Antibody Fv design against a snaclec-like protein

The target was the snaclec EMS16 subunit beta-like protein of Doryrhamphus excisus, possibly just one domain of it. The site was a surface made mostly of loops, with a helical stretch alongside.

Target sequence: MKDNGVCCPEGWTQLNDRCYIVQSDRRNFSDAESICNIIGGNLASIRDAVENVVVFQLAQSENEIPAWIGLHNAFDDGMLFWTDGTVFDFSALVDPFSPGASCAVMGTAFWSAQSCGLELPFVCLRESSCYKK

Starting Fv: VH: QVQLKESGPGLVAPSQSLSITCTVSGFPLSSYAVNWVRQPPGKGLEWLGMIALAGLTAYNSALKSRLSISKDNSKSQVFLKMNSLHTDDTARYYCARLQRESMKYWGQGTTLTVSS VL: DIQMTQSPASLSASVGETVTITCRASGNVNIYLAWYQQKQGKSPQLLVYYASDLADGVPSRFSGSGSGTQYSLKINSLQPEDFGSYYCQHSFDGSWTFGGGTKLEIK

Folding the sequences together gives this model.
């Protein structure tokens, strides 16, 4: 397949091997994930402090804080997952998930647990085409 | 039941370093963020810094060069260290557990006096 | 950094009166604002989180409101136990900065 040399689609922000975009529509967690899937990605996962700052500053600069990120406890078994399957090993959580608060929002540079039914803007992520493996 | 208790040296000379320990019980440090807050005599509350669940820290920008927060989850202890003490660092020092981005549970505080 | 300007610095009121304390942020704090009560010689106690949600055990005569840069704590029908100091605190920018405080004295 031809890679057209464009690393991220127009309007997306690149950081290394990833592209990010803020979505201003206010959606619950599952609808936000579905919209990210339609545009070729997932709700954003965050692997380190640099990605965390960039995603926060992007959402803040668009005045879309708080925003959904892809961390959830959908099985209510204490296991946390990024919707894109990235290993969960970096955390900026400031409180635990609980029944009725199983989805993560980025409200600051730190994350908190919220009801997954809350309607919020969200950050989508996709792989940059310039880092194809 | 959630409890936090601060312990420190009480009296320290200027230019020395401070080390205060917050010992917690009733919750795991691996699940909750802990803040440090101080209050000079007769004055308001001043946030010093925080250590989050996984060890990520944040500090008051005015004090950042002098502060270090760390923890030992297995001992249920959070540590505040502050270098290059001044007499205006005299205050009551609190640790507090964060919940819903606010400080729900507080220790009783420990007084530090910085005096020659 | 976002600064909090709390007013008034002191306030005297009688039992049964309604009082309002305000905080103005130097930038939008997006409802990431809490209110605390501190009685003399005691640790602070959380009253309100997320601008308007009452903490467990807080009497319903306390209420918080506001959005953006302007926030208020209202105490209806003051009781003798309500005297003390009150602090607002934001958590929006990755720090937990307090306002300067309000001392509430009961006449």
């Amino acid at each position: 397949m031809k890679d057209n040399g464009v690393c991220c689609p127009e309007g997306w922000t690149q950081l290394n091997d990833r592209c990010y975009i803020v979505q201003s529509d206010r959606r619950n967690f599952s609808d936000a994930e579905s919209i990210c899937n339609i545009i070729g990605g997932n709700l954003a996962s965050i692997r380190d402090a640099v990605e965390n700052v960039v995603v926060f500053q992007l959402a803040q600069s668009e005045n879309e804080i708080p925003a959904w990120i892809g961390l959830h406890n959908a099985f209510d078994d204490g296991m946390l997952f990024w919707t894109d399957g990235t290993v969960f090993d970096f955390s900026a959580l400031v409180d635990p998930f609980s029944p009725g608060a199983s989805c993560a929002v980025m409200g600051t540079a730190f994350w908190s647990a919220q009801s997954c039914g809350l309607e919020l803007p969200f950050v989508c992520l996709r792989e940059s085409s310039c880092y194809k493996k | 039941q959630v409890q936090l208790k601060e312990s420190g040296p009480g009296l320290v000379a200027p230019s020395q370093s401070l080390s205060i320990t917050c010992t917690v019980s009733g919750f795991p440090l691996s699940s909750y963020a802990v803040n440090w807050v101080r209050q000079p005599p007769g004055k308001g509350l001043e946030w010093l810094g925080m250590i989050a669940l996984a060890g990520l820290t944040a500090y008051n920008s005015a004090l950042k060069s002098r502060l270090s927060i760390s923890k030992d989850n297995s001992k249920s202890q959070v540590f505040l260290k502050m270098n290059s003490l001044h007499t205006d660092d005299t205050a009551r020092y609190y640790c507090a557990r964060l919940q819903r981005e606010s400080m729900k549970y507080w220790g009783q505080g420990t007084t530090l006096t910085v005096s020659s | 950094d976002i600064q909090m300007t709390q007013s008034p610095a002191s306030l005297s009121a009688s039992v049964g009166e309604t009082v309002t304390i305000t905080c103005r942020a130097s930038g939008n704090v997006n409802i990431y604002l809490a209110w605390y009560q501190q009685k003399q010689g005691k640790s602070p106690q959380l009253l309100v989180y997320y601008a308007s949600d009452l903490a467990d055990g807080v009497p319903s005569r306390f209420s918080g409101s506001g959005s953006g840069t302007q926030y208020s704590l209202k105490i209806n029908s003051l009781q003798p136990e309500d005297f003390g100091s009150y602090y607002c605190q934001h958590s929006f920018d990755g720090s937990w900065t307090f306002g300067g405080g309000t001392k509430l004295e009961i006449k």

Numbering runs sequentially along each chain and follows no antibody scheme. All structures and binding effects are predictions, and experiments might show something different. At the start, the heavy chain covered the target loop from Ala92 to Pro96, the light chain lay against target Ile65 and Pro66, and both met target Phe110.

1. The first design changed heavy-chain glutamate 101 to isoleucine and light-chain asparagine 28 to tyrosine. Predicted affinity stood above that of the starting Fv. Glu101 had rested against target Ser112, which the isoleucine only grazed, and Tyr28 gave up a faint contact with target Asn63 without finding a steady partner. These contacts did not explain the gain, although removing a charge may have made the surface cheaper to bury. Both replacements went into the running best.

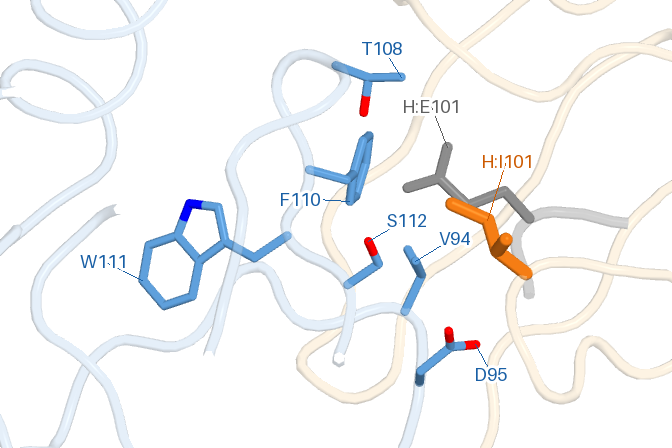
Heavy-chain glutamate 101 to isoleucine, with the old side chain gray, the new one orange, and target residues including Thr108, Phe110 and Ser112 blue. Dashes in these pictures mark polar contacts in a single prediction; the description keeps to bonds found in a majority of the models.

2. Heavy-chain leucine 56 to glutamine was paired with light-chain phenylalanine 92 to tyrosine. This variant's affinity was estimated to be far lower than that of the running best. Leu56 had lain against target Phe90, Ala92 and Phe110, and Phe92 against target Ile65. Both replacements brought polar groups to nonpolar contacts, a plausible cost, but the variant could not be placed reliably enough to read its contacts.

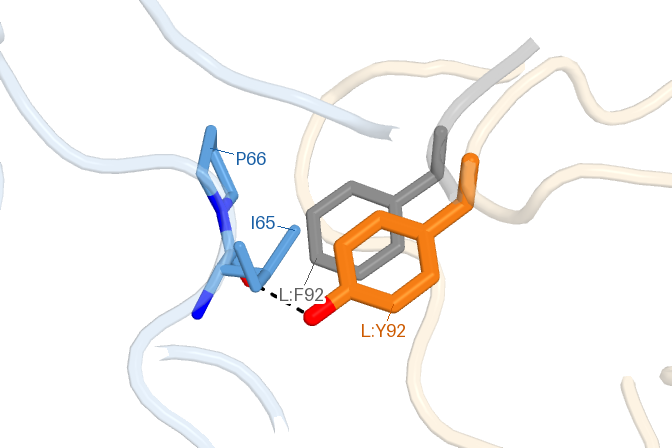
Light-chain phenylalanine 92 to tyrosine, beside target Ile65 and Pro66.

3. Against the running best, heavy-chain alanine 33 to serine with light-chain phenylalanine 92 to tryptophan was predicted to leave binding about unchanged. The serine kept the alanine's contact with target Val94 and added a hydrogen bond to its backbone, while the tryptophan sat on target Ile65 as the phenylalanine had. Either both mattered little or they offset each other. Neither was kept.

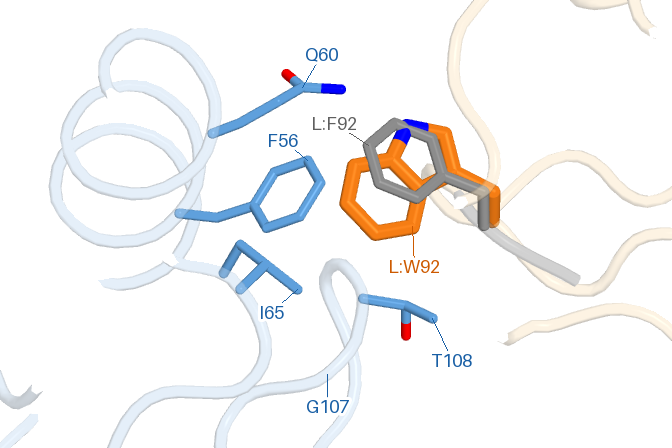
Light-chain phenylalanine 92 to tryptophan near target Phe56, Gln60 and Ile65, with the old binder laid onto the new pose.

4. After heavy-chain serine 31 to tryptophan and light-chain tyrosine 32 to aspartate, computed affinity stood far below that of the running best. Ser31 had only brushed target Pro96, whereas Tyr32 had leaned on target Pro66. No dependable arrangement emerged for the variant. Trading a ring against proline for a carboxylate could have hurt, as could the added bulk at position 31.

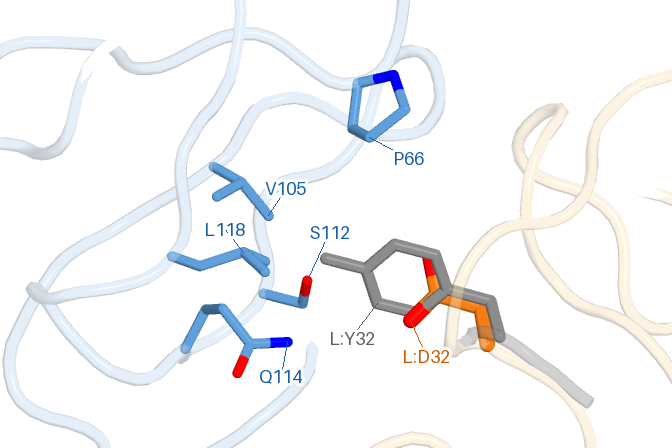
Light-chain tyrosine 32 to aspartate near target Pro66, Val105 and Ser112, with the variant laid onto the earlier design's pose.

5. For heavy-chain leucine 56 to glutamine with heavy-chain arginine 100 to glutamate, affinity was estimated to be far lower than that of the running best. The new geometry was uncertain. Arg100 had been marginally in touch with target Asp95, which a glutamate might repel. Gln56 was shared with design 2, suggesting that the patch around target Phe90 preferred leucine, though that replacement was never tested alone.

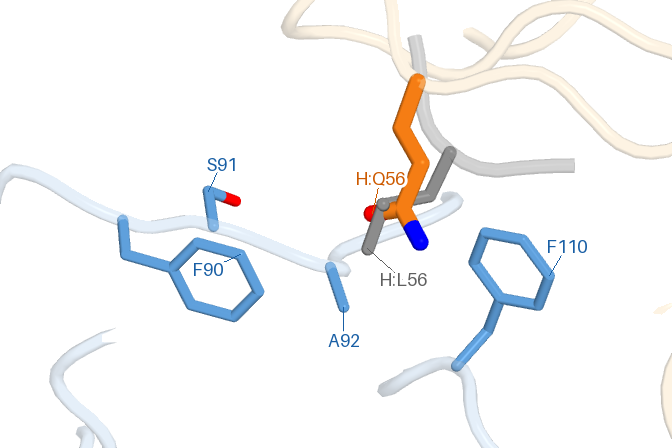
Heavy-chain leucine 56 to glutamine, with target Phe90, Ala92 and Phe110.

6. On its own, light-chain phenylalanine 92 to tryptophan was predicted to give a poorer binder than the running best. Either ring lay against target Ile65, so the contacts offered no clear reason; perhaps the larger indole fitted less comfortably. The result implied that heavy-chain Ser33 had compensated for the tryptophan in design 3.

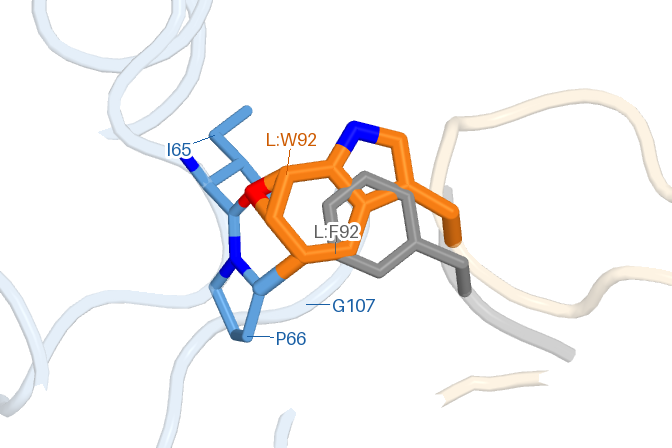
Light-chain phenylalanine 92 to tryptophan, with target Ile65, Pro66 and Gly107.

7. Modelled affinity after heavy-chain alanine 52 to leucine stood above that of the running best. The alanine had reached only target Phe110, while the leucine spanned Phe110, Ala92 and Val94. Heavy-chain Ala33 and Met50 lost their packing against Val94, but filling this hydrophobic space with a longer, branched side chain apparently outweighed that. This design became the running best.

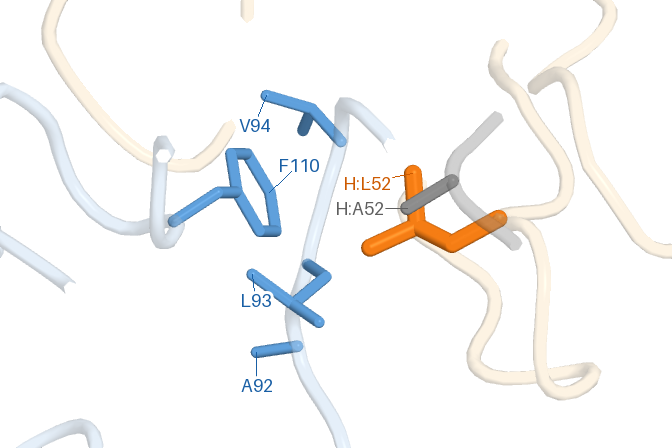
Heavy-chain alanine 52 to leucine, among target Ala92, Val94 and Phe110.

8. The variant with heavy-chain leucine 53 to glutamine had a lower estimated affinity than the running best. The leucine had run along target Val94, Asp95 and Pro96. The glutamine met Leu93 and Val94 instead, leaving the proline end of the loop. Its polar amide was probably a poor substitute for the leucine's hydrocarbon surface, and Leu53 stayed.

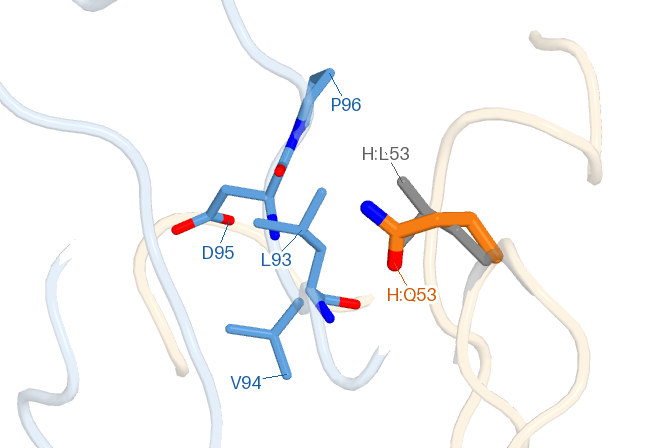
Heavy-chain leucine 53 to glutamine, along target Leu93 through Pro96.

9. Against the running best, heavy-chain leucine 52 to glutamine was predicted to leave a much poorer binder. With no trustworthy placement of the variant, the explanation rested on the leucine's neighbors, target Ala92, Val94 and Phe110. Their side chains offer an amide no hydrogen bonds to repay the water it sheds. Since glutamine has comparable reach, the gain in design 7 seemed to require hydrophobicity as well as length.

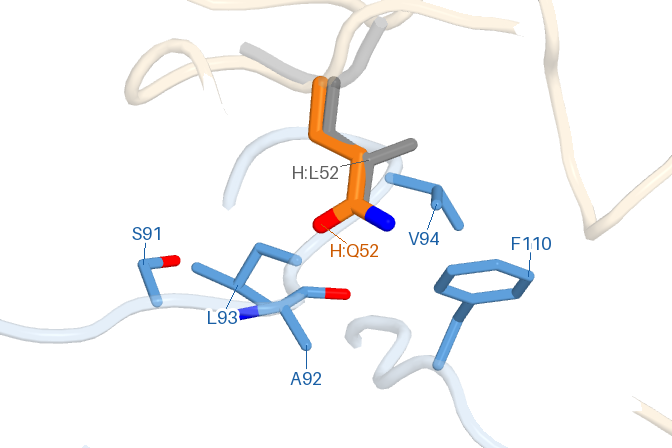
Heavy-chain leucine 52 to glutamine, among target Ala92, Val94 and Phe110.

10. After heavy-chain leucine 53 to tyrosine and light-chain aspartate 93 to isoleucine, predicted affinity stood far below that of the running best. Leu53 had fitted against target Val94 through Pro96, and Asp93 had contacted target Phe56. A long, rigid phenol may have crowded the loop, but the modelled complex was too uncertain to show this or to separate the replacements.

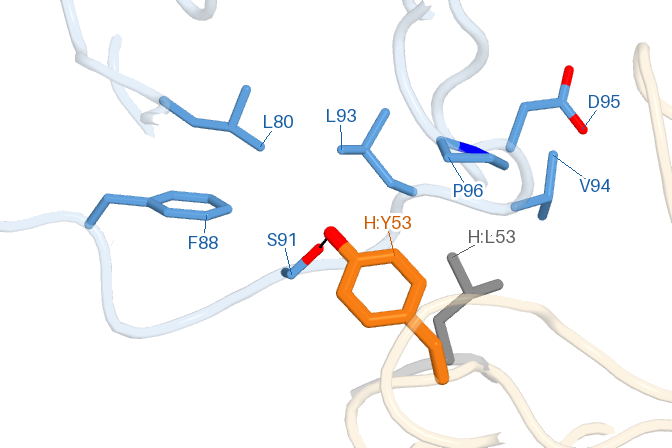
Heavy-chain leucine 53 to tyrosine, with target Phe88, Leu93, Val94 and Pro96.

11. With heavy-chain alanine 33 to serine and heavy-chain leucine 52 to valine, affinity was estimated to be lower than that of the running best. Where Ala33 had merely skimmed target Val94, the serine again bonded to its backbone, but the shorter valine no longer reached target Ala92. Heavy-chain Tyr32 took over target Pro96 from Leu53, heavy-chain Leu98 came off Val94, and light-chain Tyr32 lost its hydrogen bond to the target Gly107 backbone. The serine's bond apparently could not cover these scattered losses.

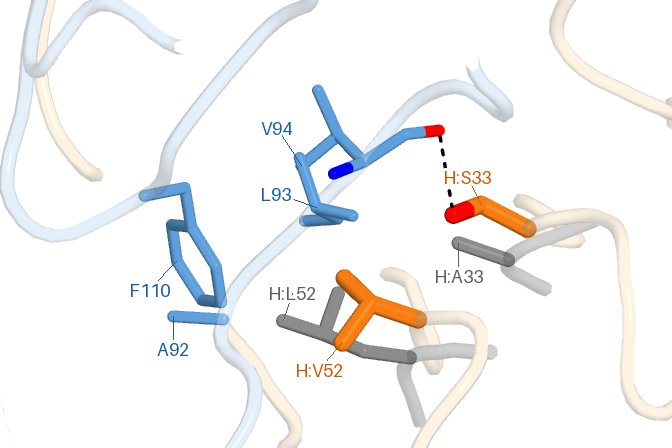
Heavy-chain leucine 52 to valine and alanine 33 to serine, with target Ala92, Val94 and Phe110.

12. Heavy-chain serine 31 to aspartate with light-chain glycine 94 to threonine was predicted to make a better binder than the running best. Both turned glancing contacts into real packing, Asp31 against target Pro96 and Thr94 against target Phe110. Threonine supplies a methyl-bearing side chain where glycine has none, which should suit an aromatic neighbor. Light-chain Phe92 also gained target Thr108. The credit could not be divided, and both replacements were carried forward.

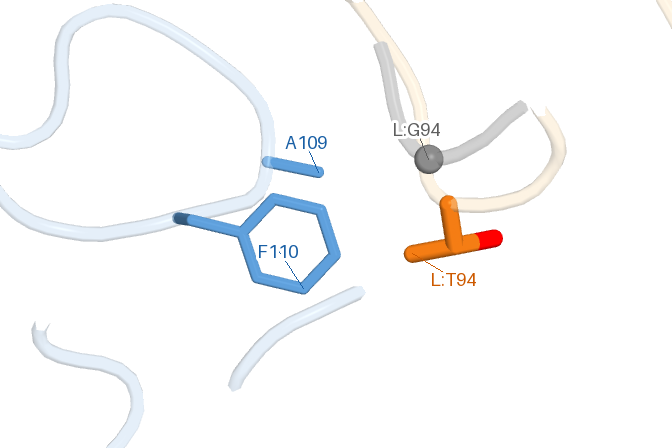
Light-chain glycine 94 to threonine, beside target Ala109 and Phe110.

13. Computed affinity after light-chain aspartate 93 to isoleucine stood about level with that of the running best. The aspartate had by now only fleeting contact with target Phe56, Ala109 and Phe110. The isoleucine settled against Phe56 without evident benefit and was not kept. This pointed toward heavy-chain Tyr53 as the trouble in design 10, although the background had since changed.

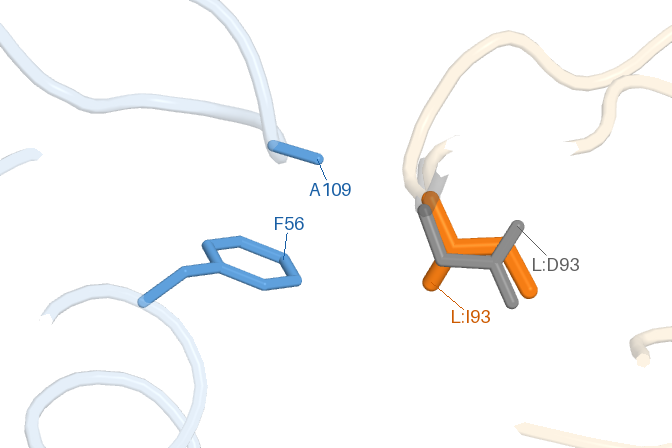
Light-chain aspartate 93 to isoleucine, beside target Phe56 and Ala109.

14. Heavy-chain aspartate 31 to tryptophan was combined with light-chain phenylalanine 92 to tryptophan. Estimated affinity was far lower than that of the running best. Trp31 largely lost the aspartate's contact with target Pro96. Trp92 retained the packing against target Phe56, Gln60, Ile65 and Thr108 and the backbone hydrogen bond with Ala109, and even added a hydrogen bond to Gln60. Given design 6, both tryptophans may have contributed to the drop despite that extra bond.

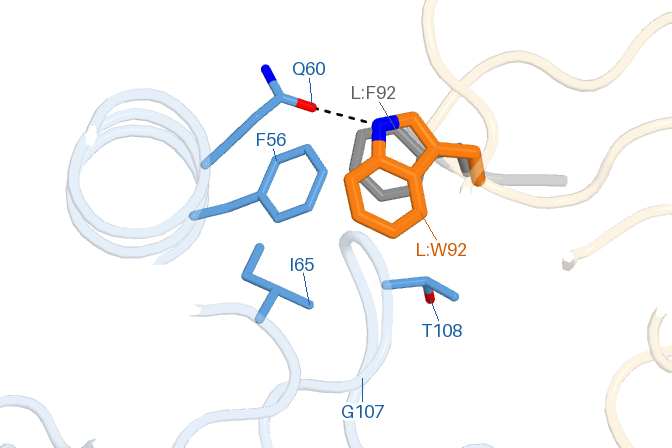
Light-chain phenylalanine 92 to tryptophan, with target Phe56, Gln60, Ile65 and Thr108.

15. Against the running best, light-chain serine 91 to histidine with light-chain phenylalanine 92 to tyrosine was predicted to leave a poorer binder. The histidine, like the serine, scarcely met target Thr108. The tyrosine kept target Phe56, Gln60 and the Ala109 backbone bond but lost Ile65 and Thr108, perhaps because the ring shifted to accommodate its hydroxyl. A new contact between heavy-chain Ile101 and target Val94 did not make up the difference.

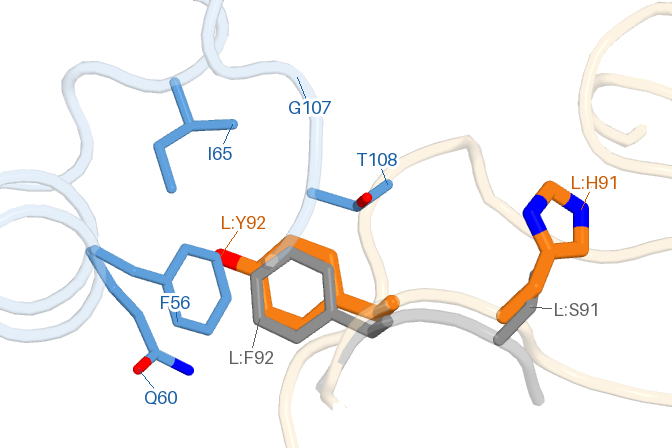
Light-chain phenylalanine 92 to tyrosine and serine 91 to histidine, with target Phe56, Gln60, Ile65 and Thr108.

The best overall was design 12, predicted to bind far better than the starting Fv, with a confidently modelled interface. It differed from the start by heavy-chain Asp31, Leu52 and Ile101 and light-chain Tyr28 and Thr94.

Final Fv: VH: QVQLKESGPGLVAPSQSLSITCTVSGFPLSDYAVNWVRQPPGKGLEWLGMILLAGLTAYNSALKSRLSISKDNSKSQVFLKMNSLHTDDTARYYCARLQRISMKYWGQGTTLTVSS VL: DIQMTQSPASLSASVGETVTITCRASGYVNIYLAWYQQKQGKSPQLLVYYASDLADGVPSRFSGSGSGTQYSLKINSLQPEDFGSYYCQHSFDTSWTFGGGTKLEIK

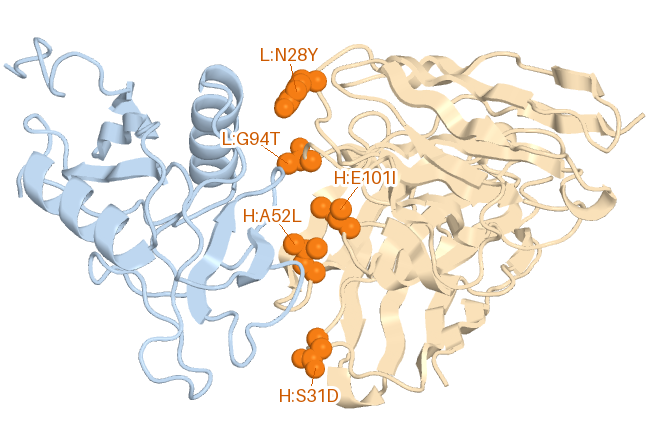
The whole final complex, with the target pale blue, the binder pale orange and the side chains that differ from the start as orange spheres.

The predictions favored a closely fitted, mostly nonpolar surface over target Phe110 and the loop from Phe90 to Pro96. Heavy-chain leucines 52, 53 and 56 carried much of it, with the clearest evidence at 52, where leucine outperformed both alanine and glutamine. Heavy-chain Met50 and Ala58 and light-chain Trp96, never varied, also surrounded Phe110. Light-chain 92 did best as phenylalanine, lying against target Phe56, Gln60, Ile65 and Thr108, while light-chain Tyr32 bonded to the target Gly107 backbone. Modest side chains were favored at heavy-chain 31, heavy-chain 101 and light-chain 94, against target Pro96, Thr108 and Phe110 respectively, though each arrived as one of a pair.

The predictions argued against glutamine at heavy-chain 52 or 53 and tryptophan at light-chain 92. From paired replacements only, they also cast doubt on heavy-chain Trp31, Val52, Tyr53, Gln56 and Glu100 and on light-chain Asp32, His91 and Tyr92. At this site, preserving hydrophobic fit appeared to matter more than adding a hydrogen bond.